# Substitutions in an antibody Fv against a host cell surface-exposed lipoprotein

The target is a host cell surface-exposed lipoprotein from the Terrabacteria group.

Target sequence: MRSIVKRDAQYAVDHCGADWYEQAYKCAKGYMEDNSLSRSELIDQLIYEGYSPEQAIYGVDRVFR

Starting Fv, numbered sequentially along each of its heavy (H:) and light (L:) chains: VH: QVQLVQSGAEVKKPGSSVKVSCKASGGSISDTSISWVRQAPGQGLEWMGWIIPSVGHVNYAQKFQGRVIITADESSNTAYMELNSLKSEDTAVYYCAKGLTEYIGGGYKLLIPALGIWGQGTMVTVSS VL: DIVLTQTPLSLPVSLGDQASISCRSSQSVVYLRGGNDVHWYLQKPGQSPKLLIYKTSNRFSGVPDRFSGSGSGTDFTLKISRVEAEDLGVYFCSQYSVKSGITFGAGTKLELK

This is the structural model for those sequences.
Amino acid sequence: MRSIVKRDAQYAVDHCGADWYEQAYKCAKGYMEDNSLSRSELIDQLIYEGYSPEQAIYGVDRVFR
Amino acid sequence: QVQLVQSGAEVKKPGSSVKVSCKASGGSISDTSISWVRQAPGQGLEWMGWIIPSVGHVNYAQKFQGRVIITADESSNTAYMELNSLKSEDTAVYYCAKGLTEYIGGGYKLLIPALGIWGQGTMVTVSS
Amino acid sequence: DIVLTQTPLSLPVSLGDQASISCRSSQSVVYLRGGNDVHWYLQKPGQSPKLLIYKTSNRFSGVPDRFSGSGSGTDFTLKISRVEAEDLGVYFCSQYSVKSGITFGAGTKLELK
């Protein structure tokens, strides 16, 4: 349910003007609050959630800045 | 029609390194992930890591962290796996494999960690 | 690491039999809000593995409809409705999680009685 729900939400957000790069950052930040993930692991987790590699890298690099 | 063709078999001494190539034809390595998986004789499958060539992102299995280097060259449509400090237990067939991309509506694509296209395998034998 | 346990390890059949192979994960494969999916491969002697089923129940291109996958949580199943000679070989399940990467079950050998 999680990945499909996020892809459905991304479709709706794109048609409503939301920024999926910002959403990737928020998702990455949420994962780090609950878990100890490396940069590469966090990127992989976001890609699994349905973010593009570019969005995942952007979001994660803001967390690890 | 995508095919992955790997470099030929190698015989190596303990302590040395091996670099296996994986060339794609009929499609780009840059549209999904490339994984490396090995299989020791008579044994199961063991994932070593992957690369997403479009952005140069890699992740390695913990067991191989520090010994494996996975790279890609988009201009030659070729991925590489280098394994250092070889030991006899590294004797195995090494496969490259291309992950799936699922296209969903609105032009979006989803990278799926299922390995749809496999190379023919490269036997690496480590013996003194 | 997430361990996938396949049962049985050896499955003797007659051609035309229905076959069922189980894959059980040591933890829920729903990890850090990720999806809960298992993938299935067949490896014939001397060949590379071939993908059969991805995301639990989706047949990969060219895979006959006698193959079906199901499952949720920690329990997943591959079924073959009528075994044919080309189906013989070793079946592997796999999962992906961020901490373990891709891991494989030990395999189930489908072989003639």

Every structure and binding outcome below is a prediction drawn from a computed interface, not a measurement.

## Step 1: L:Y31G

L:Tyr31, in CDR-L1, has no stable contact with the target. The model gives unaltered binding for L:Y31G relative to the parent, the best design so far, and the substitution is not kept. The glycine grazes target Tyr48, the pose shifts, and H:Trp50 loses its hydrogen bond to target Asp44. The tyrosine ring nevertheless appears dispensable.

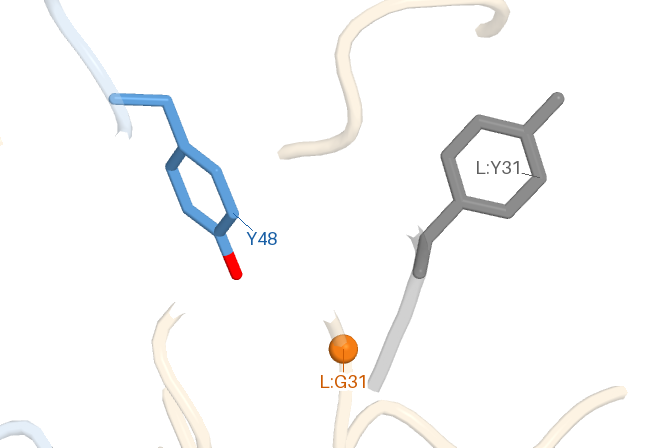
L:Y31G near target Tyr48, with the parent overlaid on the new pose, the old side chain gray, the new residue orange and target residues blue. Each close-up shows one of several predicted models, with close polar atoms joined by dashes; the text goes by what most predictions agree on, which may be fewer bonds.

## Step 2: L:G34Q

L:Gly34, also in CDR-L1, only brushes target Tyr48. Glutamine here makes no appreciable difference to predicted complex formation, and the parent stands. Although the backbone of L:Tyr31 gains a hydrogen bond to target Gln45, contacts are lost elsewhere, and the glutamine itself engages Tyr48 no more firmly than glycine does.

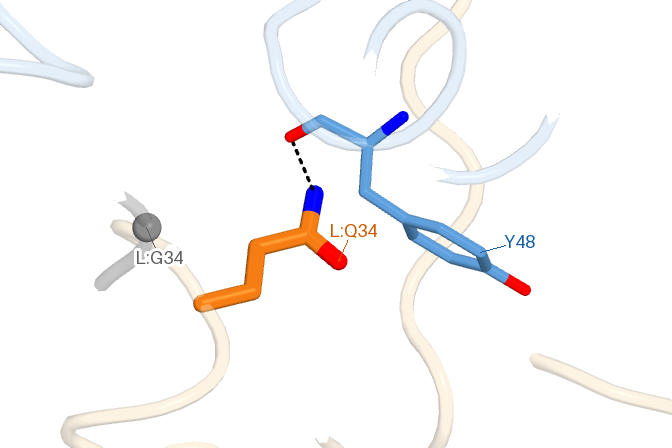
L:G34Q near target Tyr48, with the parent overlaid on the new pose.

## Step 3: L:V30Q

L:Val30 of CDR-L1 makes no lasting target contact. With L:V30Q, modelled target engagement is comparable to that of the parent, which is retained. The glutamine also finds no steady partner, probably explaining why its added length and polarity matter little.

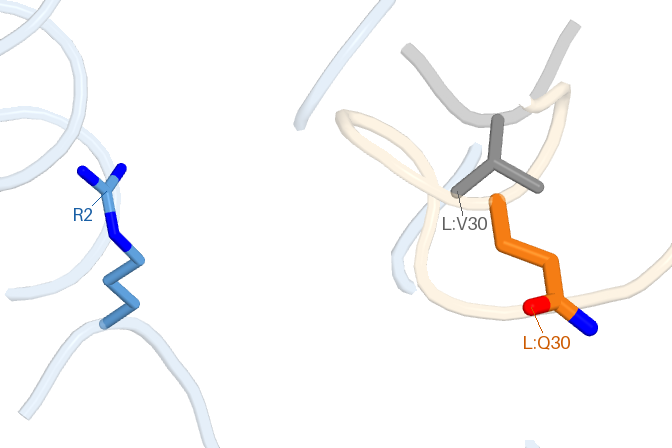
L:V30Q with target Arg2.

## Step 4: L:Y96W

L:Tyr96, in CDR-L3, rests against target Tyr48. According to the prediction, L:Y96W makes the binder better at holding the target, and this variant becomes the parent. Tryptophan keeps the Tyr48 contact and also reaches target Asp44 and Gln45. Its larger, fused ring system plausibly covers adjacent turns of the helix that a single ring cannot span.

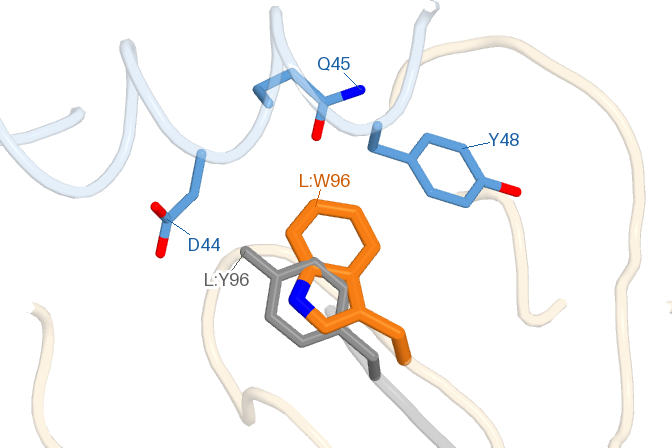
L:Y96W with target Asp44, Gln45 and Tyr48.

## Step 5: L:R33K

L:Arg33 of CDR-L1 forms a salt bridge with target Glu49. If it becomes lysine, the binder is expected to bind about equally well, so arginine stays. Lysine preserves the charge but only skims target Tyr31, Gln45 and Glu49, suggesting that this salt bridge contributes little overall.

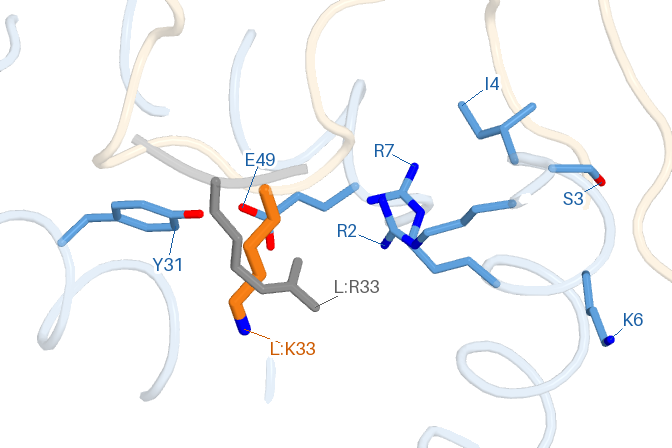
L:R33K with target residues including Arg7, Tyr31 and Glu49.

## Step 6: H:I52Y

H:Ile52, in CDR-H2, lies against target Pro53. The model suggests that H:I52Y leaves affinity far higher than before, and the substitution joins L:Y96W in the parent. Tyrosine contacts both Ile47 and Pro53 of the target. Aromatic rings pack well against proline and aliphatic side chains, so fuller coverage of this nonpolar patch is a likely cause.

The light chain may contribute too, since L:Arg33 now meets target Val5 and L:Asp37 gains a hydrogen bond to target Tyr48.

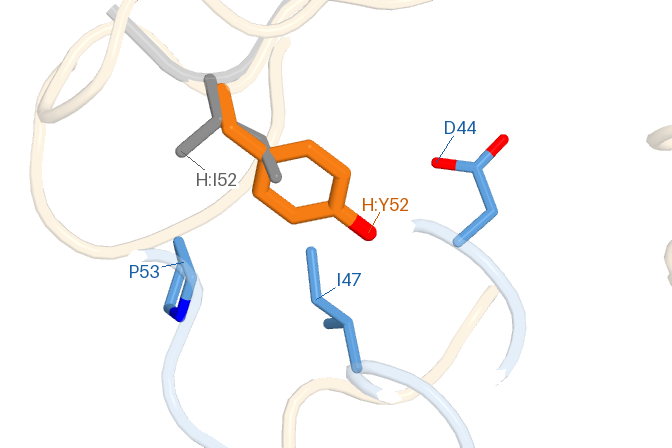
H:I52Y with target Asp44, Ile47 and Pro53.

## Step 7: H:L111F

H:Leu111 of CDR-H3 contacts the same target pair, Ile47 and Pro53. Computed binding is essentially unaltered by H:L111F, which is set aside. Phenylalanine keeps both partners without adding any, while other CDR-H3 residues gain contacts and L:Leu32 loses some. Leucine seems already large enough for this side of the patch.

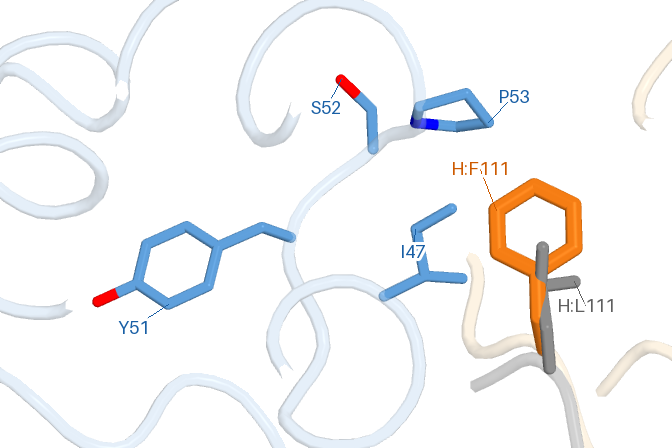
H:L111F with target Ile47, Tyr51, Ser52 and Pro53.

## Step 8: L:R33K

L:R33K recurs in the current parent, where L:Arg33 lies against target Val5 and Glu49. The predicted consequence for complex formation is negligible, and arginine remains. Lysine retains Glu49 but gives up Val5, which suggests that the Val5 contact is not the main source of the gain in step 6.

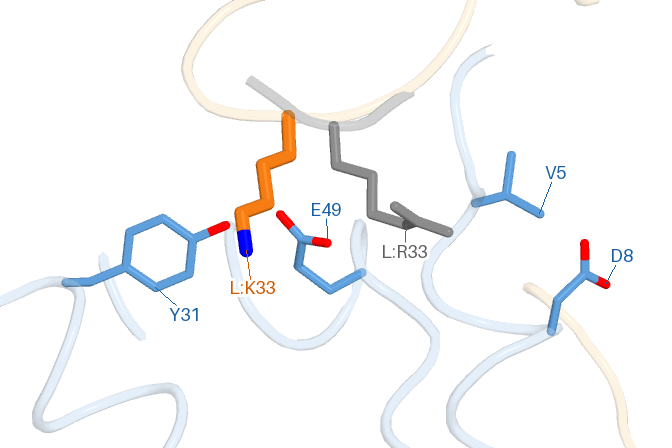
L:R33K with target Val5, Asp8, Tyr31 and Glu49.

## Step 9: L:Y31G

L:Y31G is also repeated, with L:Tyr31 still lacking a stable target partner. Modelled engagement is comparable to the parent's, and the substitution is dropped. Glycine again grazes target Tyr48, while neighbouring L:Leu32 loses contact with target Gln45. The ring appears to add little in either background.

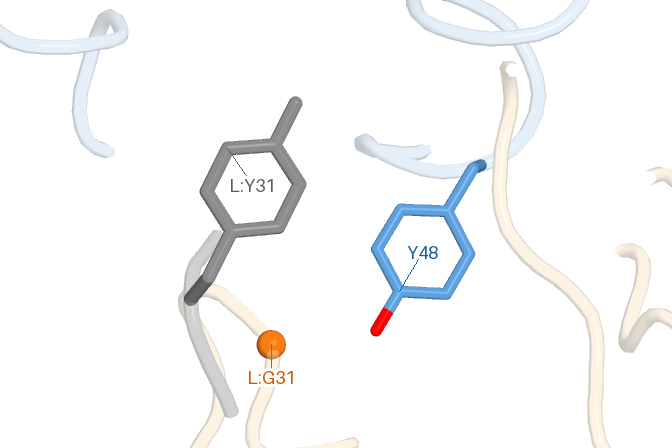
L:Y31G near target Tyr48, with the parent overlaid on the new pose.

## Step 10: L:D37E

L:Asp37, in CDR-L1, hydrogen-bonds to target Tyr48. Lengthening it to glutamate is predicted to make the binder no better or worse at holding the target, so aspartate stays. Glutamate keeps the bond and adds packing against Tyr48, but L:Leu32 and L:Arg33 lose target Gln45 and Val5, respectively. These changes may cancel.

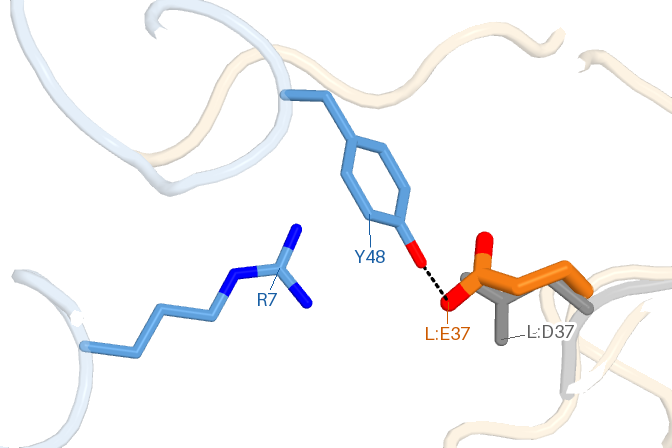
L:D37E with target Arg7 and Tyr48.

## Step 11: H:V58T

H:Val58 of CDR-H2 makes only glancing contact with target Ser40. With threonine there, the binder is expected to bind about as well, and the parent is unchanged. The similarly sized threonine is just as marginal to Ser40, and its hydroxyl apparently finds no target partner.

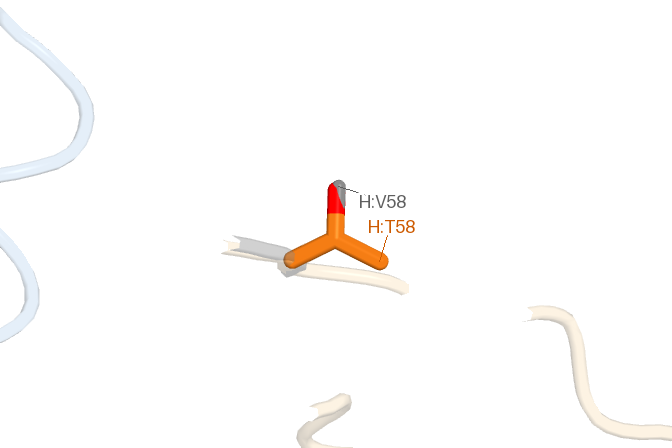
H:V58T, with no target residue near enough to be drawn.

## Step 12: H:N59Y

H:Asn59, in CDR-H2, sits against target Asp44 and hydrogen-bonds to it. The model suggests that H:N59Y leaves affinity about where it was, and asparagine is kept. Tyrosine trades that bond for packing against target Ser40 and Glu41, while H:His57 gains packing against Asp44. The new contacts may compensate for the lost polar interaction.

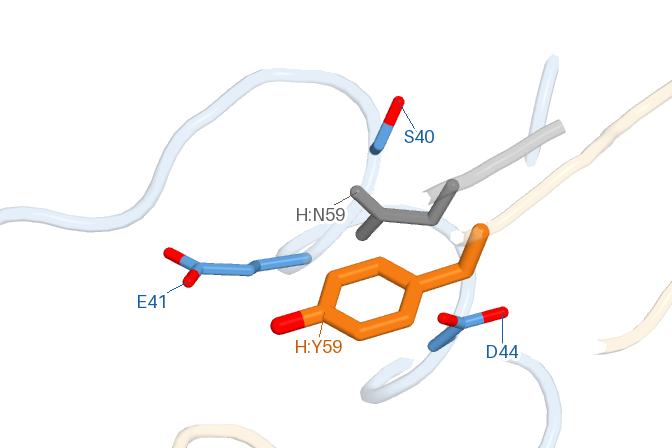
H:N59Y with target Ser40, Glu41 and Asp44.

## Step 13: L:G35E

L:Gly35 of CDR-L1 scarcely reaches target Tyr48 in this parent. The model returns essentially unaltered binding for L:G35E, which is not adopted. The new residue forms a backbone hydrogen bond to Tyr48, as glycine does in the starting design, so the acidic side chain probably adds little.

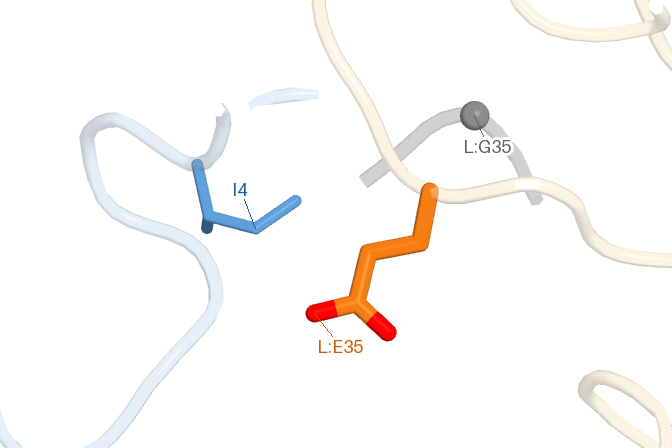
L:G35E with target Ile4, the parent overlaid on the new pose.

## Step 14: L:W96Y

L:W96Y restores tyrosine in CDR-L3, where L:Trp96 spans target Asp44, Gln45 and Tyr48. The predicted consequence is a loss in complex formation, so tryptophan stays. Tyrosine contacts only Tyr48, and L:Val98 loses target Leu37. This mirrors step 4 and supports the inference that the broader ring matters even with H:Tyr52 present.

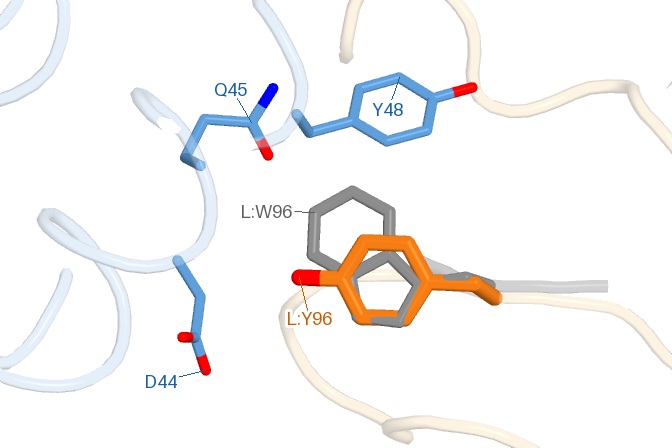
L:W96Y with target Asp44, Gln45 and Tyr48.

## Step 15: H:I104F

H:Ile104, in CDR-H3, leans on target Arg7. With H:I104F, computed engagement is comparable to the parent's, and isoleucine is retained. Phenylalanine holds no steady target contact, although H:Tyr108 picks up target Val13. The lost Arg7 contact may be minor, or offset by this gain.

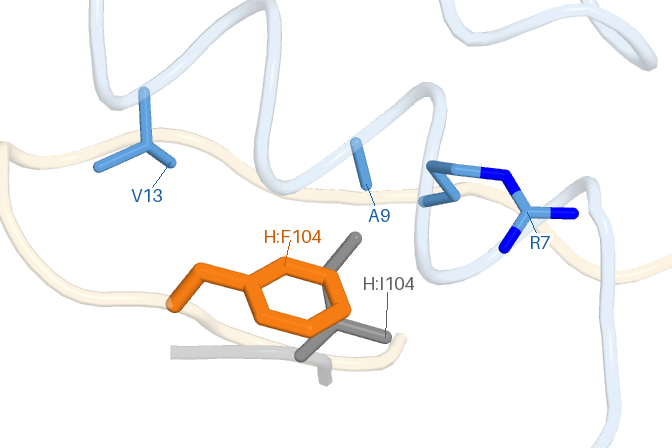
H:I104F with target Arg7, Ala9 and Val13.

## Step 16: H:I104L

H:I104L replaces the same isoleucine, beside target Arg7, with its isomer. According to the prediction, the binder holds the target no better or worse, and the parent stands. Leucine only brushes target Ala9 and Gln10, and H:Tyr108 again gains target Val13. The position seems indifferent among the hydrophobic shapes tried.

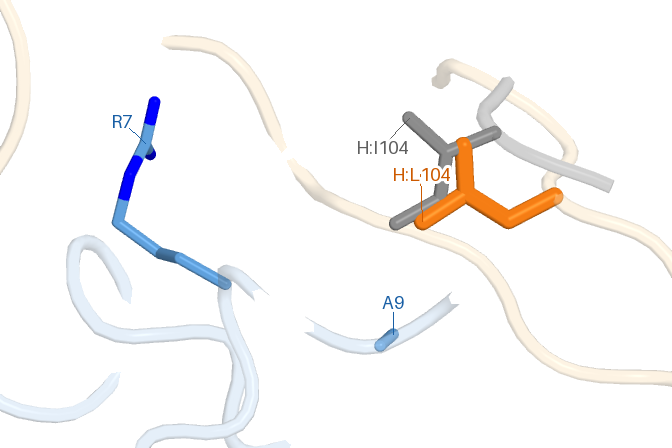
H:I104L with target Arg7 and Ala9.

## Step 17: L:K99R

L:Lys99 of CDR-L3 hydrogen-bonds to the backbone of target Ser36, lies along Leu37 and Glu41, and forms a salt bridge with the latter. If it becomes arginine, the binder is expected to bind about equally well, so lysine stays. Arginine loses the packing but preserves both polar interactions, which may be why either cation serves.

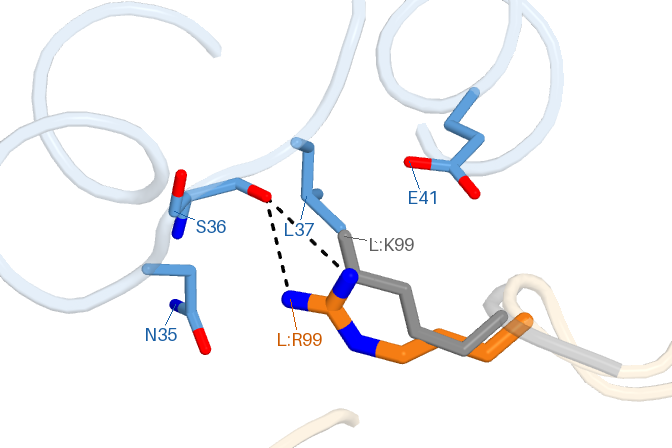
L:K99R with target Asn35, Ser36, Leu37 and Glu41.

## The design with L:Y96W and H:I52Y

The best design overall carries L:Y96W and H:I52Y. It is predicted to bind far better than the starting Fv, although confidence in its modelled interface is only moderate.

Final sequence: VH: QVQLVQSGAEVKKPGSSVKVSCKASGGSISDTSISWVRQAPGQGLEWMGWIYPSVGHVNYAQKFQGRVIITADESSNTAYMELNSLKSEDTAVYYCAKGLTEYIGGGYKLLIPALGIWGQGTMVTVSS VL: DIVLTQTPLSLPVSLGDQASISCRSSQSVVYLRGGNDVHWYLQKPGQSPKLLIYKTSNRFSGVPDRFSGSGSGTDFTLKISRVEAEDLGVYFCSQWSVKSGITFGAGTKLELK

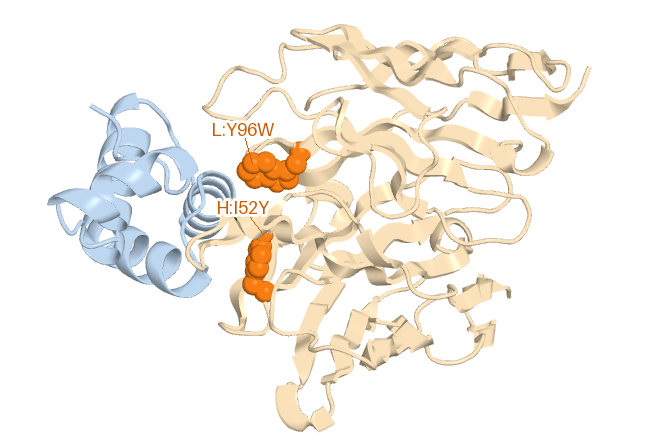
The final complex, with the target pale blue, the binder pale orange and the side chains of H:Tyr52 and L:Trp96 as orange spheres.

The predictions favor broad aromatic side chains at two positions where they reach additional target residues: tyrosine at H:52, over Ile47 and Pro53, and tryptophan at L:96, across Asp44, Gln45 and Tyr48. Around them, nonpolar H:Val55 and H:Leu111 share the target's Pro53 patch, H:Trp50, H:His57 and H:Asn59 hydrogen-bond to target Asp44, and either lysine or arginine at L:99 pairs with target Glu41. These supporting roles rest mainly on modelled contacts, and the bond from H:Asn59 can be traded for packing.

The change to avoid is a return to the smaller residues, tyrosine at L:96 or isoleucine at H:52. Bulk alone is not favored, however: aromatic rings at H:59, H:104 and H:111 bring no predicted gain, and neither does any substitution tried in CDR-L1.